Replacements in a minibinder against a DUF192 domain protein

The target was a DUF192 domain-containing protein from Alteromonadaceae.

Target sequence: MPTFHSLSRFISLTCAILMTMMPGHLLAFEQVHADENAPSIEFGHAKVNMAGRTYTLELASNDTQRARGLMYRTELCDSCGMLFDFGRSRHVGMWMKNTNIALDVAYINANGKIINIEQMQPHSLQSHYSDGPVKFAIEMNVGWFAKQGLQAGDKVRLISAMPKN

Starting binder sequence: MTEEEADEIVLAYLRAFQEFNIIVLDDEELEELYEALESLLKEGTPEQKKTVEKVFKEDPAMKKMFEKWLKEKQ

This is the structural model for those sequences.
Amino acid sequence: MPTFHSLSRFISLTCAILMTMMPGHLLAFEQVHADENAPSIEFGHAKVNMAGRTYTLELASNDTQRARGLMYRTELCDSCGMLFDFGRSRHVGMWMKNTNIALDVAYINANGKIINIEQMQPHSLQSHYSDGPVKFAIEMNVGWFAKQGLQAGDKVRLISAMPKN
Amino acid sequence: MTEEEADEIVLAYLRAFQEFNIIVLDDEELEELYEALESLLKEGTPEQKKTVEKVFKEDPAMKKMFEKWLKEKQ
Repeated sequence: MPTFHSLSRFISLTCAILMTMMPGHLLAFEQVHADENAPSIEFGHAKVNMAGRTYTLELASNDTQRARGLMYRTELCDSCGMLFDFGRSRHVGMWMKNTNIALDVAYINANGKIINIEQMQPHSLQSHYSDGPVKFAIEMNVGWFAKQGLQAGDKVRLISAMPKN
Repeated sequence: MTEEEADEIVLAYLRAFQEFNIIVLDDEELEELYEALESLLKEGTPEQKKTVEKVFKEDPAMKKMFEKWLKEKQ
């Protein structure tokens, strides 16, 4: 007998409900909003070879880092970007909530193959899903992958990863 | 899948979509979401069908994925 629906794992990204936030029992709704004034999130770094060159990207490798991503950034340098590491192959949807810059996302399977690339508009709530299971996503400034001649089917290679706890 | 299970799954998805900017699903979780959406569209209450419509309105990409899944089932 299934004890609980797997959907609870679905949204088990740490939603900070350590204290009950029910109506009439709201203890520290501000604890969830403490992120507005919380310490800055530090990202790791990863070296990734793309189109014959090696780039150092920021690395989001835990739930908090992935949930923040590039939100609130006002600029991103031409060769800067973020590697998202999902730990294992998953179906991933992303959107641009609280994200001020236009981005492309390349979804990458465990073998380093780009599955699909999506262009994402600032502040859009339109979701952009991977076209199959992926282990990584790379976000760069909009148009970046095309400028490098990268498309679905092309390979990228993770050289090294230096996570930040 | 029961009507109650399907309702819980779709409501949890809608809440997660509204609260976060990323959703990560394994194969089983995605399949369960599709089955829940289908169940409520076929046999849900008017309110449950409205919830599915809200998911598709707010997440057109999920609607497209779901429609592809329905076609491939046949």

All structures were computed, and each gain, loss or preservation of binding was a prediction rather than a measurement.

1. The first round combined I9T in the binder's first helix with E28A in its second. I9 had no steady contact with the target, and E28 only grazed target R9. With these replacements, the predicted association seemed to hold. T9 brushed target L7, while A28 made no lasting contact. Neither original side chain had apparently contributed much, and the starting sequence remained the working design.

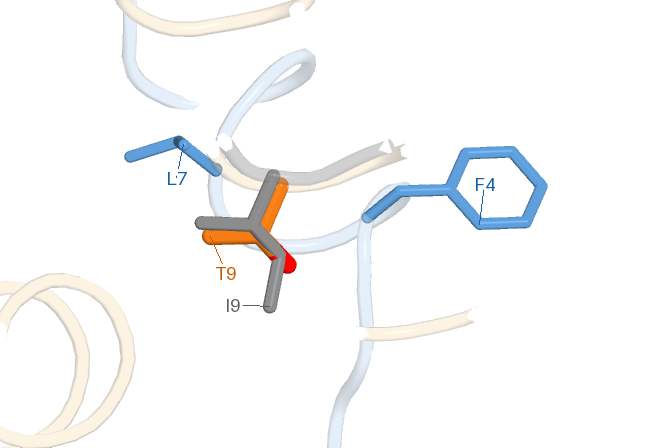
Close-up of I9T beside target F4 and L7, with the old side chain gray, the new one orange and target residues blue. Dashes in these pictures mark polar contacts in a single prediction; the description keeps to bonds found in a majority of the models.

2. Next came A12G, at a first-helix position with no steady target contact, and L25W, in the binder strand, where the leucine backbone hydrogen-bonded to the backbone of target H91. Predicted affinity improved, and both replacements entered the working design. W25 kept the backbone bond and packed against target H91 and Y129, while G12 stayed clear. The pose shifted: binder N21 engaged target K97, binder D26 formed a salt bridge with target R90, and binder A61 lost its packing on target S127. The broad indole plausibly reached rings that leucine could not, though its effect was not separated from the glycine's.

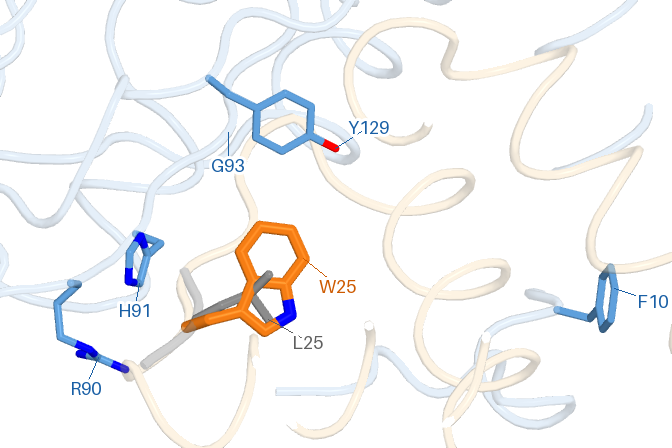
Close-up of L25W with target F10, R90, H91, G93 and Y129.

3. I23F was paired with M62L. In the strand, I23 made a backbone hydrogen bond with target G93 and packed on target W95; in the fourth helix, M62 rested on target Y129. The pair left the design a stronger binder in the prediction, and both were carried forward. F23 kept the isoleucine's contacts and also reached Y129, against which L62 still packed. As the pose adjusted, binder Y13 lost its hydrogen bond to Y129 and binder N21 released target K97. A phenyl ring spanning two target aromatics was an attractive explanation, but the leucine may have shared the credit.

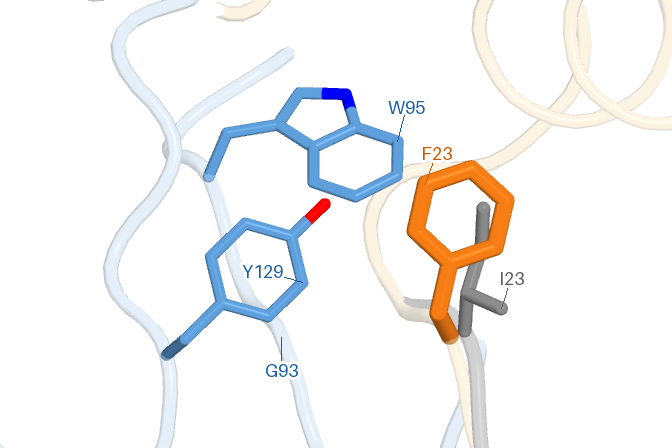
Close-up of I23F with target G93, W95 and Y129.

4. This round introduced Y13W and E19A in the first helix, where Y13 now only skimmed target Y129 and E19 only skimmed target K97. Upon these replacements, the complex was predicted to form far less readily, and neither was kept. Both new residues remained in marginal contact with the same partners, but the binder moved, bringing its N21 onto target M71 and its I22 onto target R66. These contacts did not explain the loss, and either replacement could have caused it.

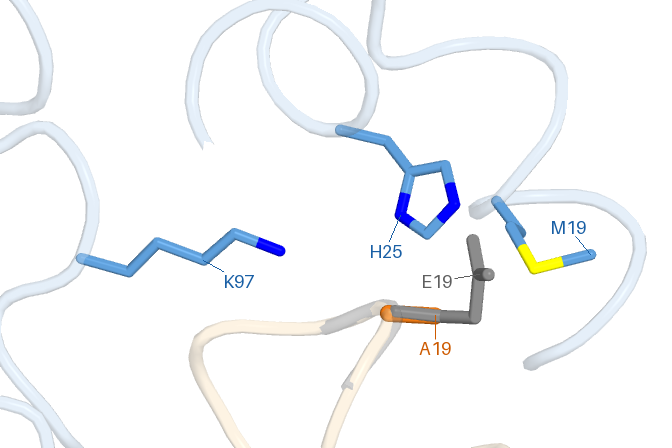
Close-up of E19A with target M19, H25 and K97.

5. F17P and L62Y altered two hydrophobic contacts, that of first-helix F17 with target W95 and that of fourth-helix L62 with target Y129. The modelled association deteriorated sharply, so the working design stood. Y62 still packed on Y129, but P17 had no steady contact, and the shifted binder leaned on target R66, A67 and M71. Proline removed an aromatic partner for W95 and could also have distorted the helix, although the bulkier tyrosine could not be ruled out.

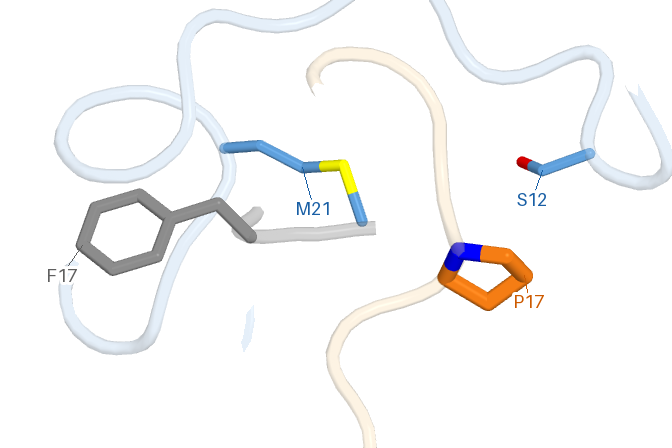
Close-up of F17P with target S12 and M21.

6. D59Q changed a binder loop residue that hydrogen-bonded to target S127 and Y129 and packed against the tyrosine. Computed affinity was greatly reduced, and the aspartate stayed. In a shifted pose, Q59 bonded to S127 and to the backbone at target L125 and S127, but no longer engaged Y129. The short carboxylate probably had the reach to hold serine and tyrosine together, which the longer, neutral amide did not reproduce.

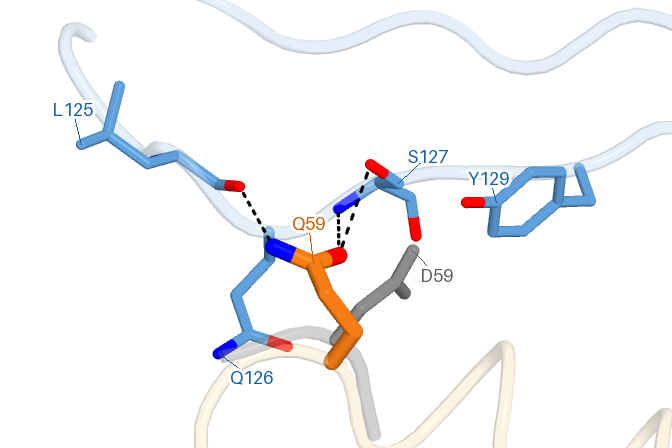
Close-up of D59Q with target L125, Q126, S127 and Y129.

7. D27L replaced a second-helix aspartate that hydrogen-bonded to target H91. It left the design a much weaker predicted binder and was dropped. The variant could not be placed reliably on the target, so no new contacts could be read. A leucine side chain cannot hydrogen-bond, and losing the polar link to the histidine was the likeliest cause.

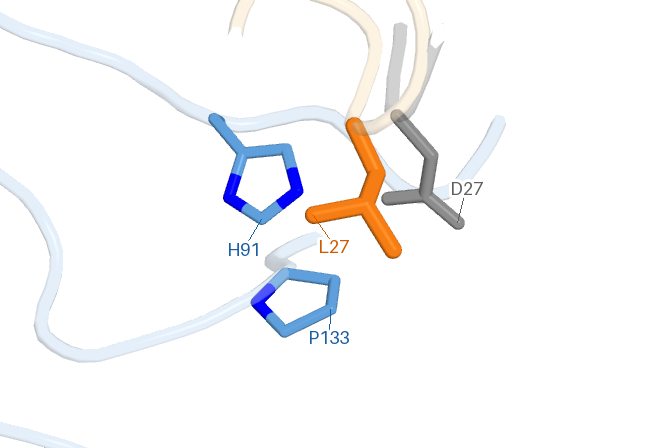
Close-up of D27L with target H91 and P133.

8. Y13M and D59I changed two binder neighbours of target Y129: Y13 touched it lightly, while D59 packed on it and hydrogen-bonded to both it and target S127. The complex was expected to form far less readily, and both were set aside. No trustworthy pose emerged. Isoleucine could make neither of the aspartate's side-chain bonds, which fitted the result with glutamine, but the methionine's share was unknown.

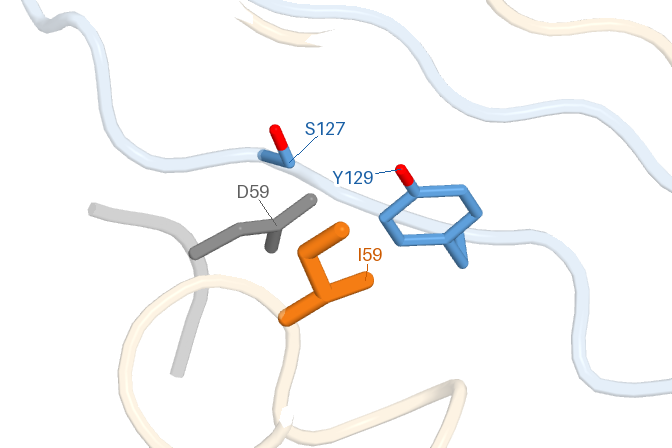
Close-up of D59I with target S127 and Y129.

9. A61L enlarged a fourth-helix residue that packed against target S127 and Y129. With this replacement, the predicted association deteriorated severely, and alanine was retained. The model settled on no convincing arrangement. The helix presumably lay so close to this target loop that there was room for a methyl group and little more.

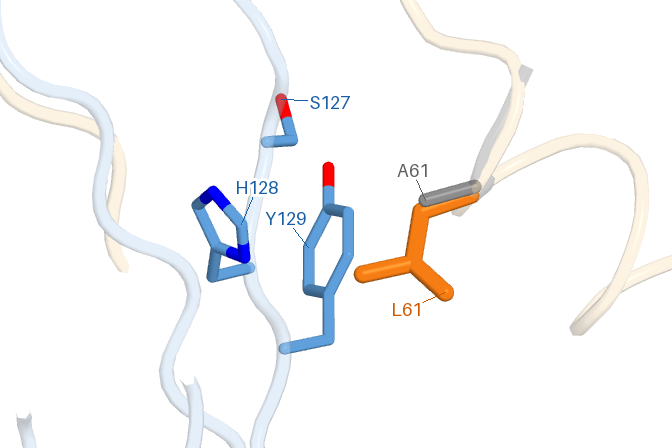
Close-up of A61L with target S127, H128 and Y129.

10. D26E came together with K68Y. D26, in the loop after the binder strand, formed salt bridges with target R88 and R90, whereas fourth-helix K68 had no steady target contact. Predicted affinity was much reduced, and neither replacement was adopted. The position of the binder became uncertain. Since glutamate preserved the charge, its extra length may have spoiled the fit between the arginines, but an indirect effect of the tyrosine was also possible.

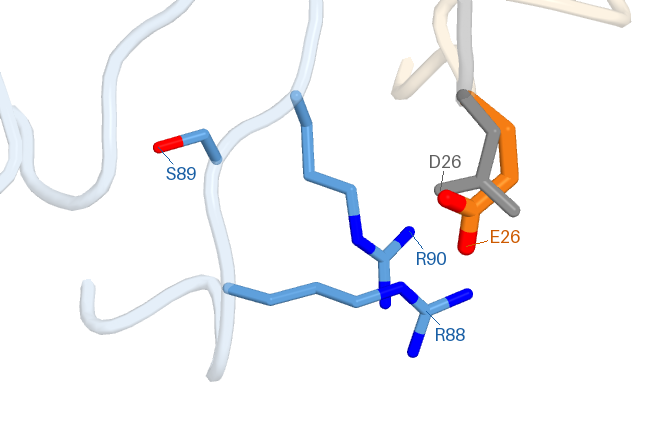
Close-up of D26E with target R88, S89 and R90.

11. F17E and A61I revisited the binder phenylalanine on target W95 and the alanine on target S127 and Y129. They left the design a far weaker binder by prediction, and the working design was unchanged. There was no dependable pose to inspect. Either could have sufficed: glutamate put a charge where a ring had met tryptophan, and isoleucine added bulk where leucine had already been poorly tolerated.

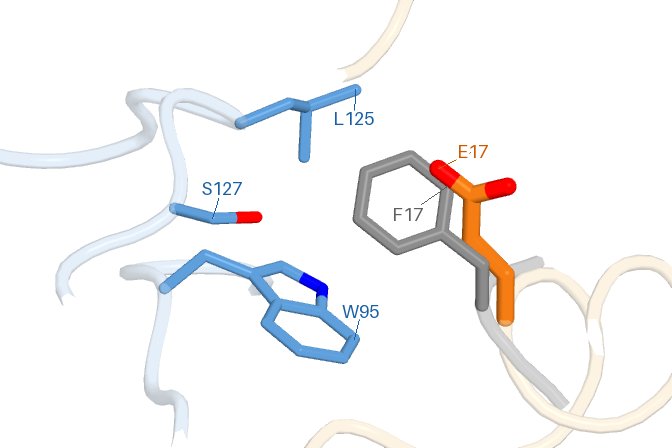
Close-up of F17E with target W95, L125 and S127.

12. E19L replaced the first-helix glutamate that lay in faint contact with target K97. Upon this replacement, the modelled complex formed more readily, and L19 joined the working design. The binder resettled, with a backbone hydrogen bond between L19 and K97, a hydrogen bond from its N21 to the backbone of target A67, and a salt bridge between its E32 and target R9. As the leucine's own bond used its main chain, the benefit was probably indirect, perhaps a better seating of the end of the helix.

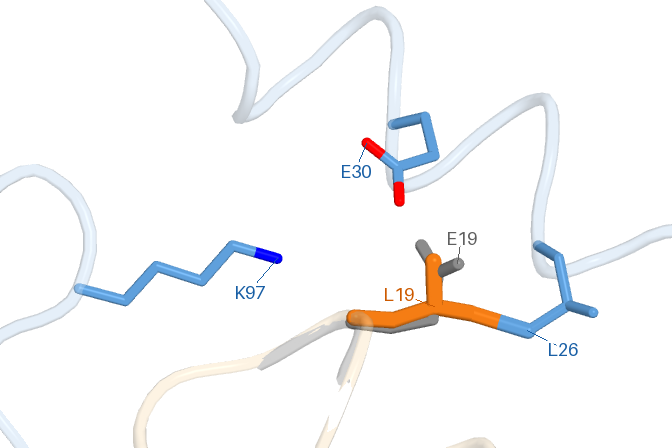
Close-up of E19L with target L26, E30 and K97.

13. E8S was combined with N21S. First-helix E8 packed on target S6. N21, in the loop before the strand, bonded to the backbone of target A67, paired its backbone with that of target W95, and packed on that residue too. The computed association deteriorated markedly, and both were discarded. No reliable pose was found. Serine may have been too short to bridge A67 and W95 as asparagine had, though the two replacements were not tested apart.

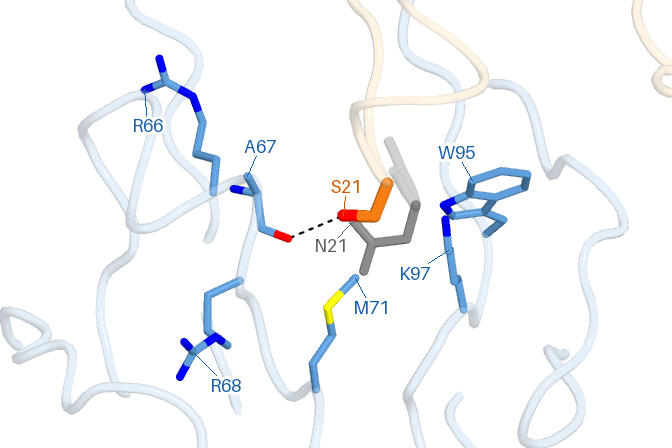
Close-up of N21S with target R66, A67, R68, M71, W95 and K97.

14. Q18Y changed a first-helix residue linked to target K97 by a backbone hydrogen bond. Predicted affinity fell steeply, so glutamine remained. Y18 kept that bond, and binder F17 gained a backbone bond to target W95, but the shifted pose separated binder N21 from target A67 and binder F23 from target Y129. The bulky ring seemed to have been accommodated at the expense of contacts farther along the chain.

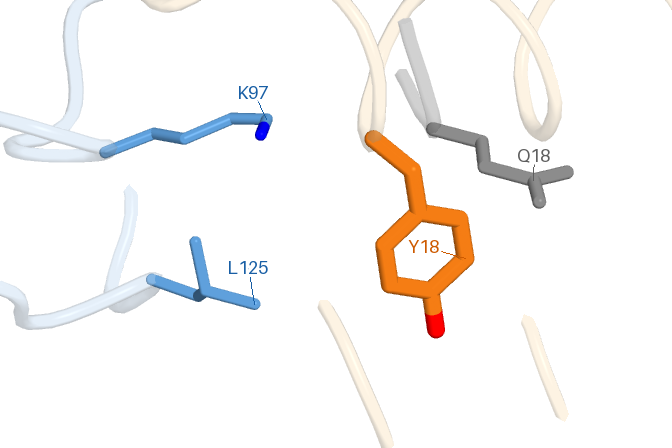
Close-up of Q18Y with target K97 and L125.

15. E32D shortened the second-helix side chain that formed a salt bridge with target R9. It left the design an about equally good predicted binder and was not taken forward. The pose shifted, and D32 made no steady target contact. The salt bridge therefore appeared dispensable, at least while the position remained acidic.

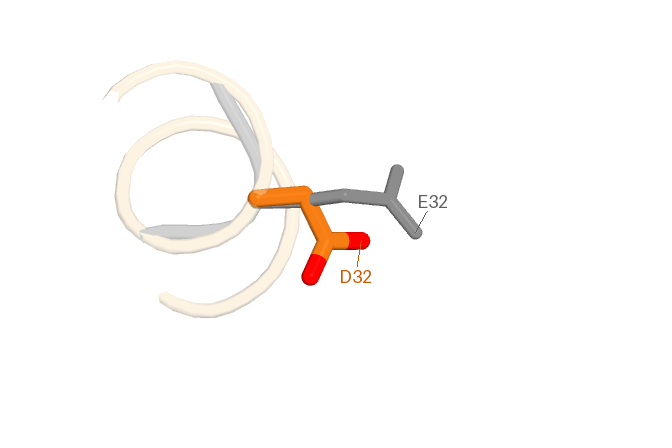
Close-up of E32D, with no target residue near enough to be drawn.

16. Y13F removed just the hydroxyl from the first-helix tyrosine that grazed target Y129. The complex was predicted to form much less readily, and tyrosine was kept. F13 still grazed Y129, but the binder moved: its W25 gained packing on target H91, while its N21 lost target A67 and its F23 lost Y129. Together with the tryptophan and methionine variants, this suggested that tyrosine specifically helped set the pose, although its slight direct contact did not show how.

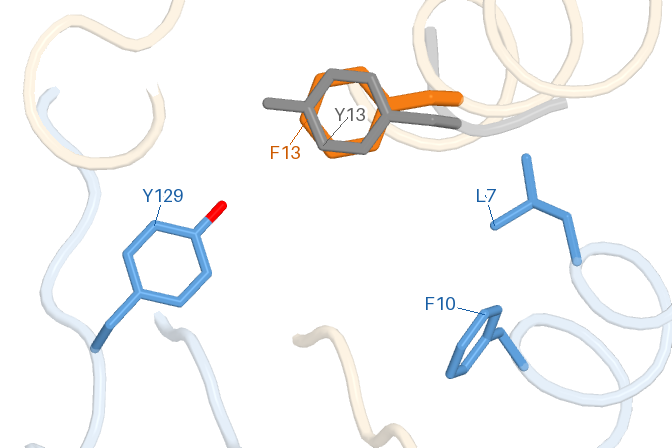
Close-up of Y13F with target L7, F10 and Y129.

17. L19I and F20L altered the end of the first helix and the following loop. L19 had a backbone bond to target K97; F20 had one to target W95 and packed on target C15, I17 and F29. With this pair, the modelled association deteriorated greatly, and neither was retained. I19 packed on target M19 in place of its K97 bond. L20 kept the W95 bond but packed only on target T14 and C15. Binder I22 gained target R66, while binder N21 and F23 lost their packing on W95 and target Y129, respectively. Leucine may have underfilled the hydrophobic patch, or the β-branched isoleucine may have unsettled the helix end.

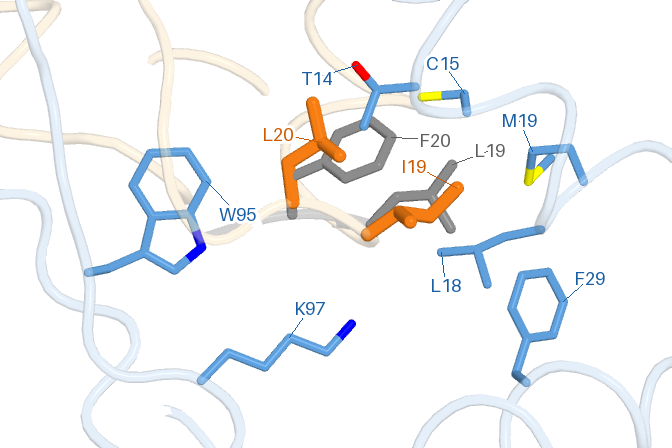
Close-up of F20L and L19I with target T14, C15, L18, M19, F29, W95 and K97.

18. E32I replaced the binder glutamate paired with target R9. Expected affinity was greatly reduced, and the working design kept E32. The variant had no well-defined pose. Because aspartate had given up the same salt bridge without penalty, that loss alone was a poor explanation. More likely this site preferred an acidic or polar residue, or the helix tolerated β-branching badly.

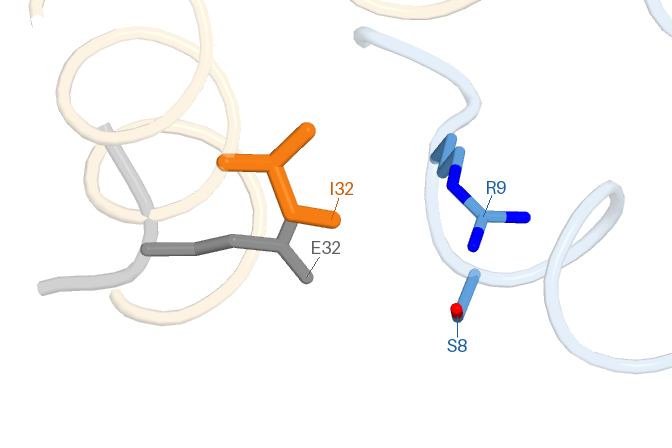
Close-up of E32I with target S8 and R9.

19. F17S, on its own, replaced the first-helix ring that packed on target W95. It left the design a much weaker binder in the calculation and was not kept. S17 scarcely reached W95, and the shifted binder lost the links from its N21, F23 and E32 to target A67, Y129 and R9, respectively. Consistent with the proline and glutamate variants, the phenylalanine appeared to steady the whole pose through its packing on the tryptophan.

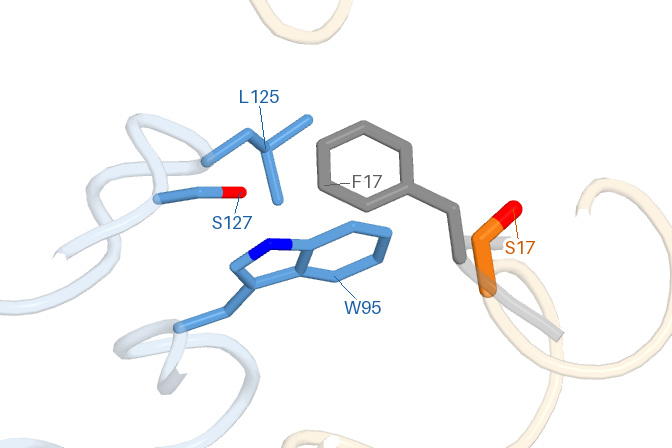
Close-up of F17S with target W95, L125 and S127.

The best design overall was the working design from round 12, carrying A12G, E19L, I23F, L25W and M62L. It was predicted to bind far better than the starting sequence, with a confidently modelled interface.

Final binder sequence: MTEEEADEIVLGYLRAFQLFNIFVWDDEELEELYEALESLLKEGTPEQKKTVEKVFKEDPALKKMFEKWLKEKQ

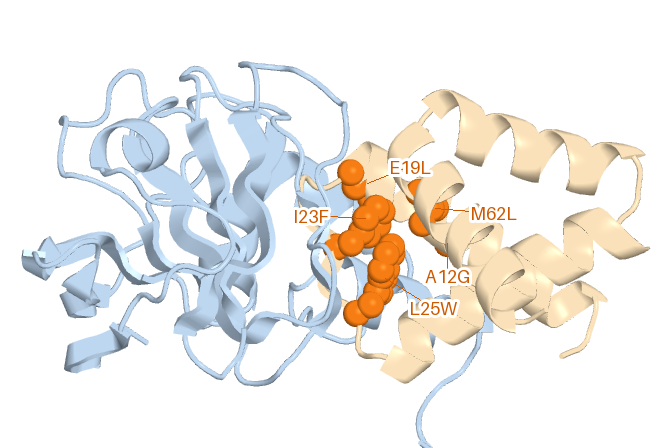
The whole final complex, with the target pale blue, the binder pale orange and side chains that differ from the start as orange spheres.

The predictions favored a binder whose residues 21 to 25 paired, backbone to backbone, with target H91, G93 and W95, while binder I22 and V24 packed on target F86 and its neighbours. Around that pairing they favored large aromatics: binder F17 on target W95, F20 on target C15, I17 and F29, F23 between W95 and target Y129, and W25 on Y129. Of these, only F17 was tested alone. The fourth helix covered Y129 with a small residue at 61 and flexible hydrophobic ones at 62 and 65.

At the polar contacts, the predictions favored short side chains: binder D59 for target S127 and Y129, D27 for target H91 and, on less direct evidence, D26 for target R88 and R90 and N21 for the backbone of target A67. They also preferred binder Y13, Q18 and L19, apparently for their influence on the pose, and accepted either acid at 32. They argued against a small residue at binder position 17, an aromatic at 18, bulk at 61, a hydrophobic residue at 27 or 32, a longer, neutral side chain at 59, and even the loss of the hydroxyl at 13.